The target is a DUF2778 domain-containing protein from Pseudomonadota.

Target sequence: MKYAHEIRRPEVPACAKSVISLHFDGKIFKIQTATGVLKTYPAVSGKPVDSKFDYSVERQKVSNQGPIPEGSYWISPADIWENNAIKSLLVSSRSAWGDYRITIRVSPGTQTHARGGFFIHGGDIPGSAGCIDLTSSMNQFIKDLKSLLGKSVNCHVPLTVEYSDAE

Starting binder: MTKEEIADLAHYIFYVEDKMKEAKENGIETEGMEKLYEELLSSDKKTVKEAMDLAERFIDILNSI

Structure prediction before any mutation:
Amino acid sequence: MKYAHEIRRPEVPACAKSVISLHFDGKIFKIQTATGVLKTYPAVSGKPVDSKFDYSVERQKVSNQGPIPEGSYWISPADIWENNAIKSLLVSSRSAWGDYRITIRVSPGTQTHARGGFFIHGGDIPGSAGCIDLTSSMNQFIKDLKSLLGKSVNCHVPLTVEYSDAE
Amino acid sequence: MTKEEIADLAHYIFYVEDKMKEAKENGIETEGMEKLYEELLSSDKKTVKEAMDLAERFIDILNSI
């Protein structure tokens, strides 16, 4: 997959209504604060090999197959997309992509191994080309996220990816 | 197309949508990109390769700015 050069963006503030961050460890995606975990969701990333998800450093380098690389990322509520396309191709993709997606933006210093095009999404088929897949929990995550952020739109929420079983 | 090919092609489409939105937010003119995007969406009968070639032309335009 060919990726665009980074477009410089205007600075956006942290989402101020609730001071939250996101964390993904290869099994659990969570919304947290400085003092504790608010919500958790089962999640996976990458295409499975023999029904297992591989989060090793070597797998993180494999374009279109491996999980999202470890590092620092962010999302914005302005980047929540509904997958409400009426084109037959996009309707047929709903089992893999679910009803919503959120663009994952890469923070400076994160090594993506020349990979890009990362989203958070749902669907009925676990796995992705590198996106974080919340499977059946995605719609609940969107609801919970919007509730915590209120009307905040042009702001960022930090996302940390850190695989405890990475080798 | 297989289910996996449909999912991969949708990934290209979603990426193109994101990059077009990003260009607009940064004041970059997107007329040529919008035409390629509509062409990408307008044919359910394209091969995976043809659709991916259109998406790569979109990315080339964006990178030429």

All the structures and binding outcomes that follow were computed, and none was measured.

## Positions 1, 21 and 56

The first mutant changed the binder's Met1 to Phe, Lys21 to Arg and Glu56 to Gln. Predicted affinity was lower, so the starting design remained the parent. Phe1 rested on target Leu89, as methionine had. Arg21 still reached target Ala78 and Trp81 but lost the salt bridge to Asp79. Gln56 drew back from target Lys2, and binder Asp60 lost its salt bridge there, so a looser hold on the target's N-terminus may have contributed.

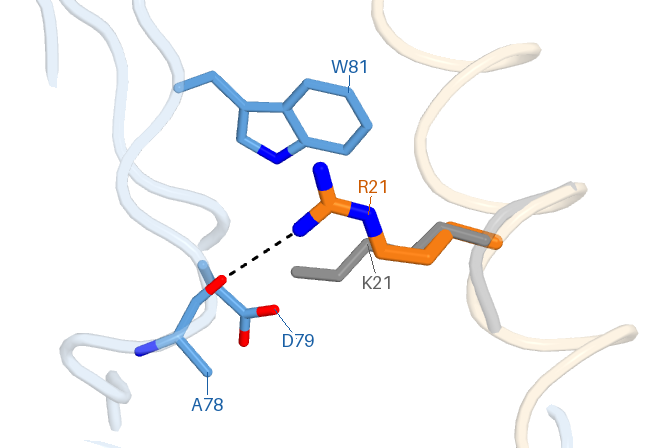
Lys21 to Arg near target Ala78, Asp79 and Trp81, with the old side chain gray, the new one orange and target residues blue. In every panel, a dashed line is a polar contact in that particular model; the text follows the consensus of the predictions, so the two can differ.

## Positions 14, 21 and 41

Next came Phe14 to Tyr, Lys21 to Tyr and Leu41 to Val. This mutant was more likely to bind, by the model, and became the parent. In the first helix, Tyr14 stayed against target Asn83, Trp97 and Arg101 but left Leu90 and Phe119. Tyr21 traded lysine's polar bonds for packing on target Trp81 alone, while the shorter Val41 only grazed target Lys87. These mostly reduced contacts did not explain the gain.

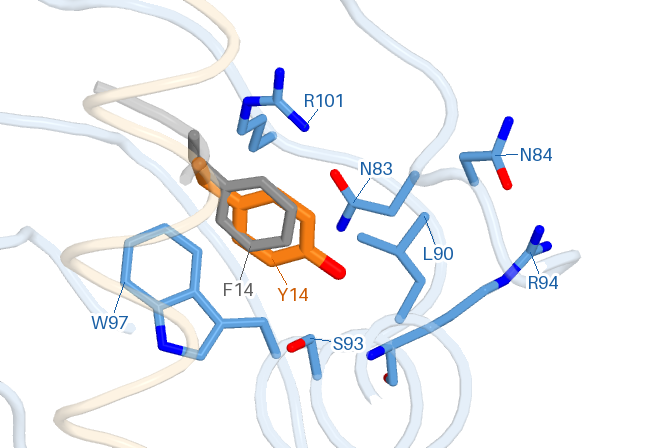
Phe14 to Tyr among target Asn83, Leu90, Trp97 and Arg101.

## Positions 14, 21 and 63

With Tyr14 to Phe, Tyr21 to Arg and Asn63 to Gln, predicted affinity was much lower. Phe14 recovered target Leu90 and Phe119, and Arg21 paired with target Asp79, though close to the like charge of Arg105. In the third helix, Asn63 had hydrogen-bonded to the backbone of target Tyr3 and His5; Gln63 bonded only to His5. Its extra methylene may have put the amide out of register with that backbone.

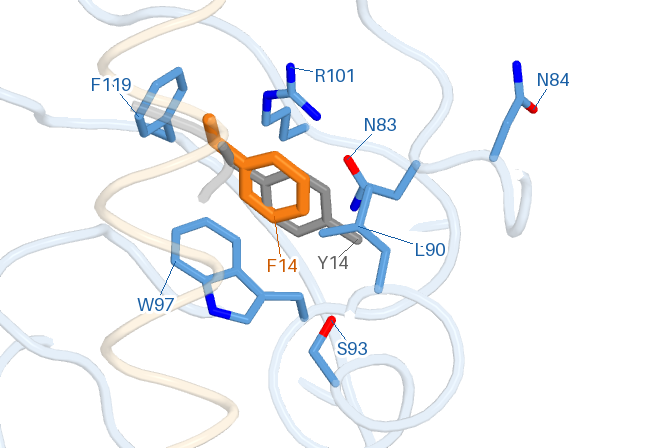
Tyr14 to Phe beside target Leu90, Trp97, Arg101 and Phe119.

## Positions 18, 43 and 56

Changing Asp18 to Ser, Ser43 to Thr and Glu56 to Val made binding less likely, by the model. Asp18 had hydrogen-bonded to target Thr103, whereas the shorter serine only touched Phe119. Thr43 merely brushed target Ser88, like the serine before it, and Val56 largely lost target Lys2. Either lost contact could have mattered.

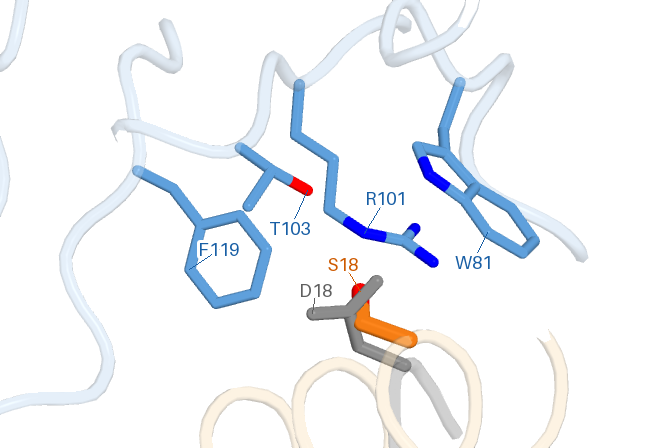
Asp18 to Ser near target Thr103 and Phe119.

## Positions 56 and 63

Glu56 to Phe was paired with Asn63 to Gln, and predicted affinity came out lower. Phe56 left target Lys2 and found no lasting partner. Gln63 gave up asparagine's backbone hydrogen bonds and scarcely reached target His5. Both changes seemed to detach the third helix from the target's N-terminal loop.

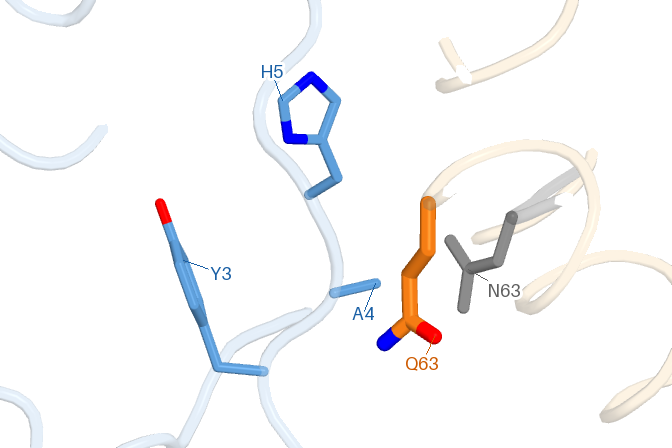
Asn63 to Gln beside target Tyr3, Ala4 and His5.

## Positions 10 and 63

A mutant with Ala10 to Thr and Asn63 to Gln was less likely to bind, by the model. Threonine settled against target Ile86, Ser93 and Trp97, where alanine had made only glancing contact. Gln63 kept only its packing on target Ala4. The added contact at 10 may not have repaid the missing hydrogen bonds at 63.

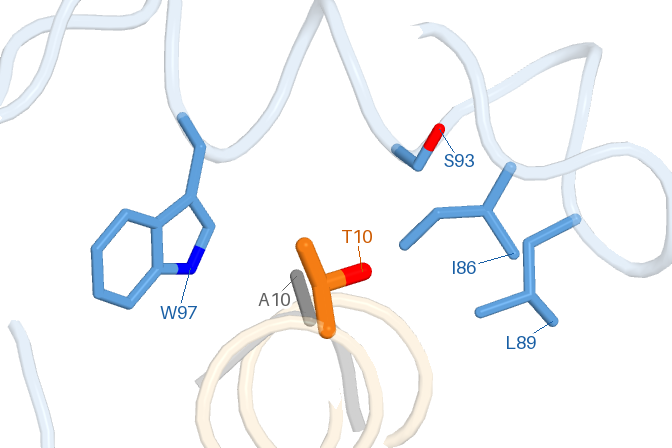
Ala10 to Thr near target Ile86, Ser93 and Trp97.

## Positions 22 and 46

Glu22 to Met and Lys46 to Pro gave higher predicted affinity, and both were carried forward. Glu22 had touched target Ile7 and formed salt bridges with Arg8 and Arg105. Methionine instead lay against Ile7, Arg9 and Arg105; arginine's carbon stem can support such nonpolar packing. Position 46 had lacked a steady partner, and proline added only faint contact. It may have stiffened its loop, since nearby binder Val41 and Ser43 gained hydrogen bonds to target Lys87 and Ser88.

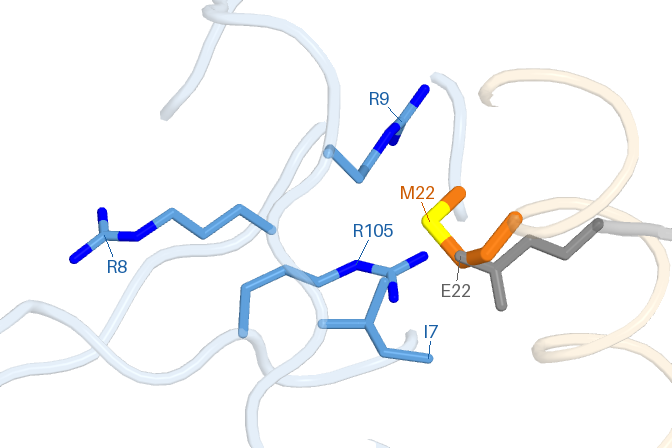
Glu22 to Met among target Ile7, Arg8, Arg9 and Arg105.

## Positions 13 and 22

Then came Ile13 to Leu and Met22 to Glu. Predicted affinity was lower than the parent's. Leu13 met target Ile86 just as isoleucine had. Glu22 regained the salt bridge to target Arg105, but lost the packing on Arg9 and approached negatively charged Glu6. This suggested that methionine suited the site better, though the change at 13 could have shared the cost.

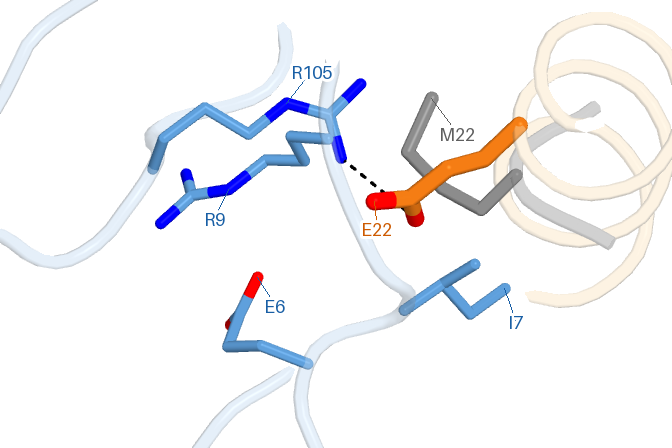
Met22 to Glu near target Glu6, Ile7, Arg9 and Arg105.

## Positions 15 and 19

Tyr15 to Glu together with Lys19 to Leu made binding more likely, by the model, and gave a new parent. Glu15 kept tyrosine's contact with target Gly117 and added a hydrogen bond to Tyr3. Lys19 had sat near positively charged target Arg105; leucine removed that repulsion and packed on Tyr3. The pair plausibly secured that ring from both positions.

Farther along the helix, binder Lys3 gained a salt bridge to target Asp124, and binder His11 a hydrogen bond to the backbone of target Ala129. Meanwhile binder Tyr21 left target Trp81, and binder Asp18 lost its bond to target Thr103.

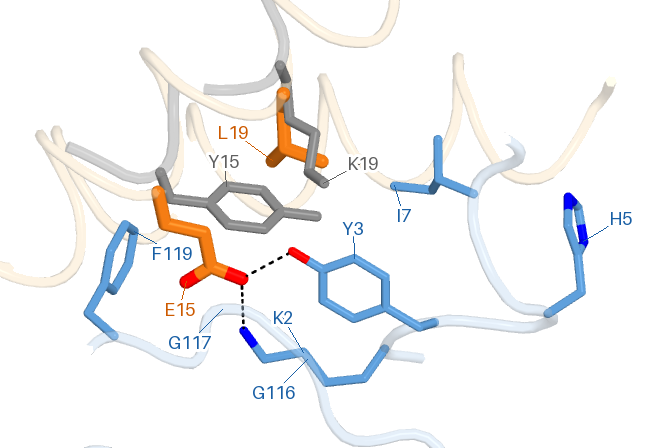
Tyr15 to Glu and Lys19 to Leu near target Tyr3 and Gly117.

## Positions 10 and 15

After Ala10 to Ile and Glu15 to Trp, predicted affinity was far lower. Ile10 extended alanine's contact with target Trp97 to Ile86 and Ser93. Trp15 spread over target Met1, Gly116 and Gly117 but lost the hydrogen bond to Tyr3. The bonds to target Asp124 and Ala129 also vanished, so the added bulk may have shifted the helix.

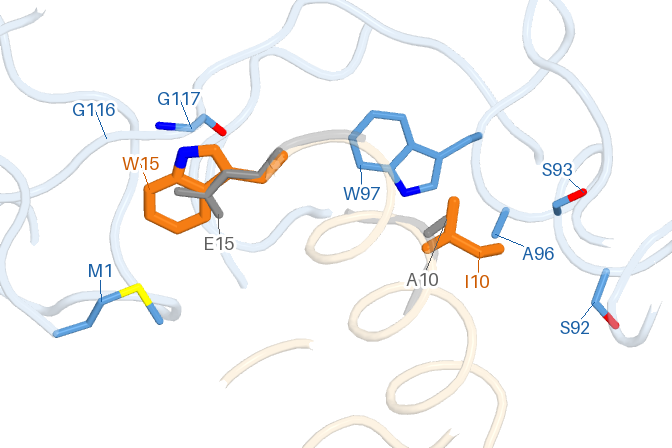
Ala10 to Ile and Glu15 to Trp near target Ser93, Trp97, Gly116 and Gly117.

## Positions 21 and 63

Tyr21 to Lys with Asn63 to Glu was much less likely to bind, by the model. Lysine restored contacts with target Ala78, Asp79 and Trp81, where tyrosine had been nearly free. Glu63 bonded to the backbone of target Lys2 and Tyr3, rather than Lys2 and Ala4, and stopped packing on Tyr3 and Ala4. A carboxylate cannot donate hydrogen bonds as an amide does, which may explain the shift. The links to target Asp124 and Ala129 were lost too.

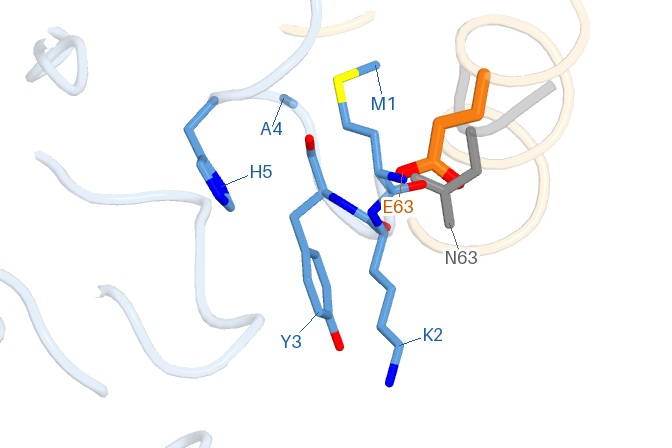
Asn63 to Glu beside target Lys2, Tyr3 and Ala4.

## Positions 14, 40 and 44

This mutant carried Tyr14 to Phe, Leu40 to Tyr and Asp44 to Asn, and its predicted affinity was lower. Phe14 kept most of tyrosine's partners but lost target Ile86. Position 40 had no stable contact before or after, and Asn44 lost a faint one with target Ser88. The hydroxyl at 14 may help seat the ring, although no hydrogen bond in the parent confirmed that.

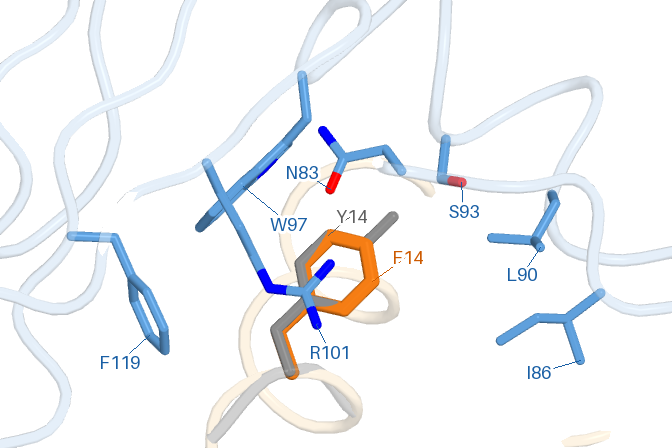
Tyr14 to Phe among target Asn83, Ile86, Trp97, Arg101 and Phe119.

## Positions 18 and 62

The model made binding far less likely with Asp18 to Pro and Leu62 to Ile. Ile62 preserved leucine's contact with target Ile7. Pro18 lay on target Thr103 and Phe119 but gave up the salt bridge to Arg105. Proline also lacks the backbone NH that a helix needs, so it probably strained the main binding helix.

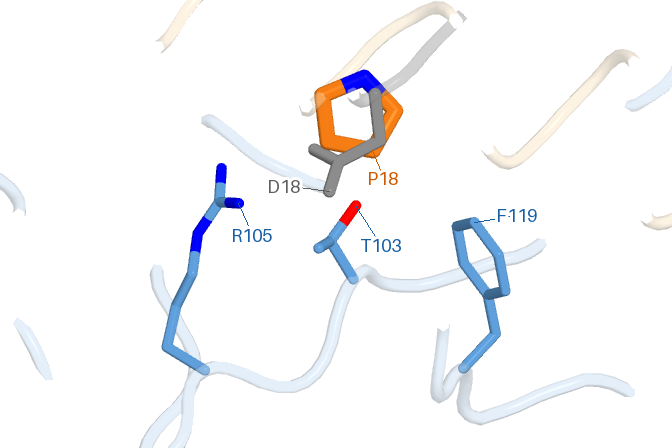
Asp18 to Pro near target Thr103, Arg105 and Phe119.

## Positions 25, 44 and 59

Glu25 to Gln, Asp44 to Ser and Ile59 to Gln left predicted affinity lower. Neutral Gln25 lost the salt bridge to target Arg9, and Ser44 stayed as marginal at target Ser88 as aspartate had been. Gln59 touched target Tyr3 and now Ala4, but put a polar amide where isoleucine had offered a nonpolar surface. The changes at 25 and 59 were both plausible causes.

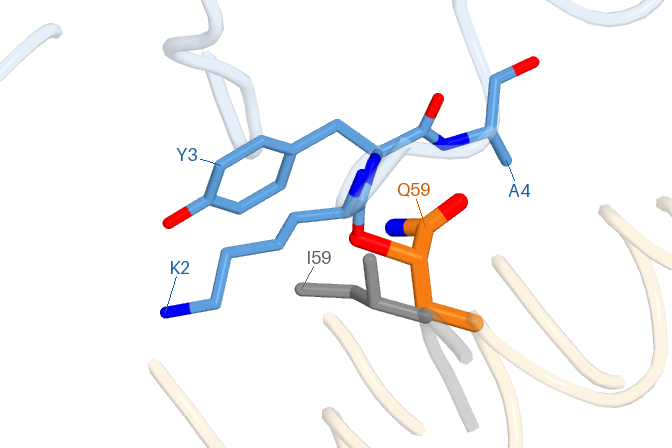
Ile59 to Gln beside target Tyr3 and Ala4.

## Positions 8, 21 and 63

With Asp8 to Glu, Tyr21 to Ile and Asn63 to Arg, the mutant was much less likely to bind, by the model. Glu8 preserved the salt bridge to target Lys47, and Ile21 gained contact with target Trp81. Arg63 still touched target Ala4 but lost asparagine's backbone hydrogen bonds, perhaps because it was too long for that spot.

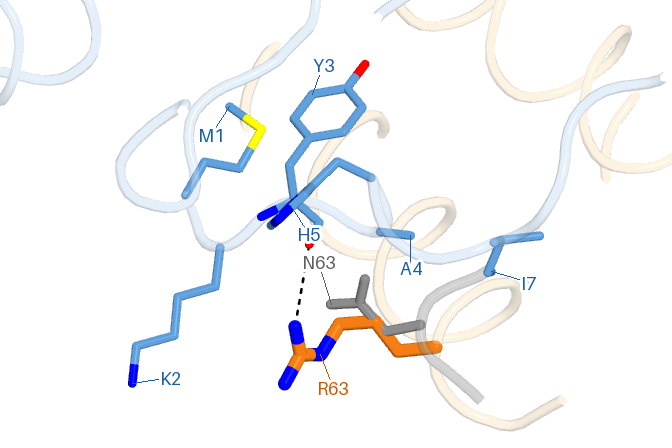
Asn63 to Arg near target Lys2, Tyr3 and Ala4.

## Positions 4 and 22

Glu4 to Asp and Met22 to Leu yielded lower predicted affinity. Position 4 was peripheral with either acid. Leu22 lost methionine's packing on target Ile7 and Arg9 and only skimmed Arg8 and Arg105. A branched side chain apparently could not follow this surface as the longer, flexible methionine did.

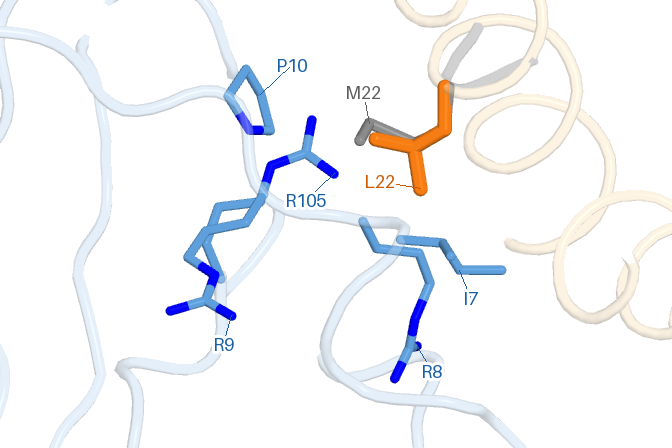
Met22 to Leu near target Ile7, Arg8, Arg9 and Arg105.

## The design and its interface

The best design was the ninth mutant, with Phe14 to Tyr, Tyr15 to Glu, Lys19 to Leu, Lys21 to Tyr, Glu22 to Met, Leu41 to Val and Lys46 to Pro. Its predicted affinity was far higher than the starting binder's, and its interface was modelled with confidence.

Final binder: MTKEEIADLAHYIYEVEDLMYMAKENGIETEGMEKLYEELVSSDKPTVKEAMDLAERFIDILNSI

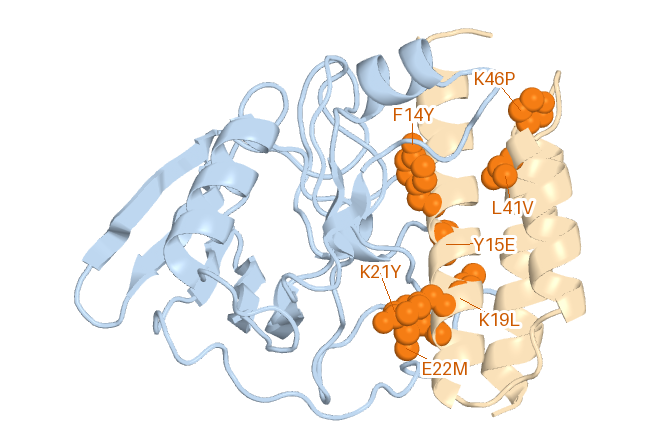
The whole final complex, with the target pale blue, the binder pale orange and side chains that differ from the start as orange spheres.

Because changes always came in groups, single-residue preferences remained inferences. The predictions favored an intact first helix with small Ala10, His11 and aromatic Tyr14 against target Trp97. They favored acids at 8, 17, 18 and 25, facing target Lys47, Arg101, Arg105 and Arg9, and Lys3 opposite target Asp124. Target Tyr3 was best served by a hydrogen-bond acceptor at 15 and nonpolar side chains at 19 and 59, and target Ile7 and Arg9 by flexible Met22.

The preferred design also held target Lys87 and Ser88 through binder Val41 and Ser43, and the target's N-terminal backbone through the short amide of Asn63. Every mutant that replaced Asn63 fared worse, most sharply when Tyr21 went too. The predictions argued against longer or charged residues at 63, added bulk at 10 and 15, a positive charge at 19, and proline within the binding helix.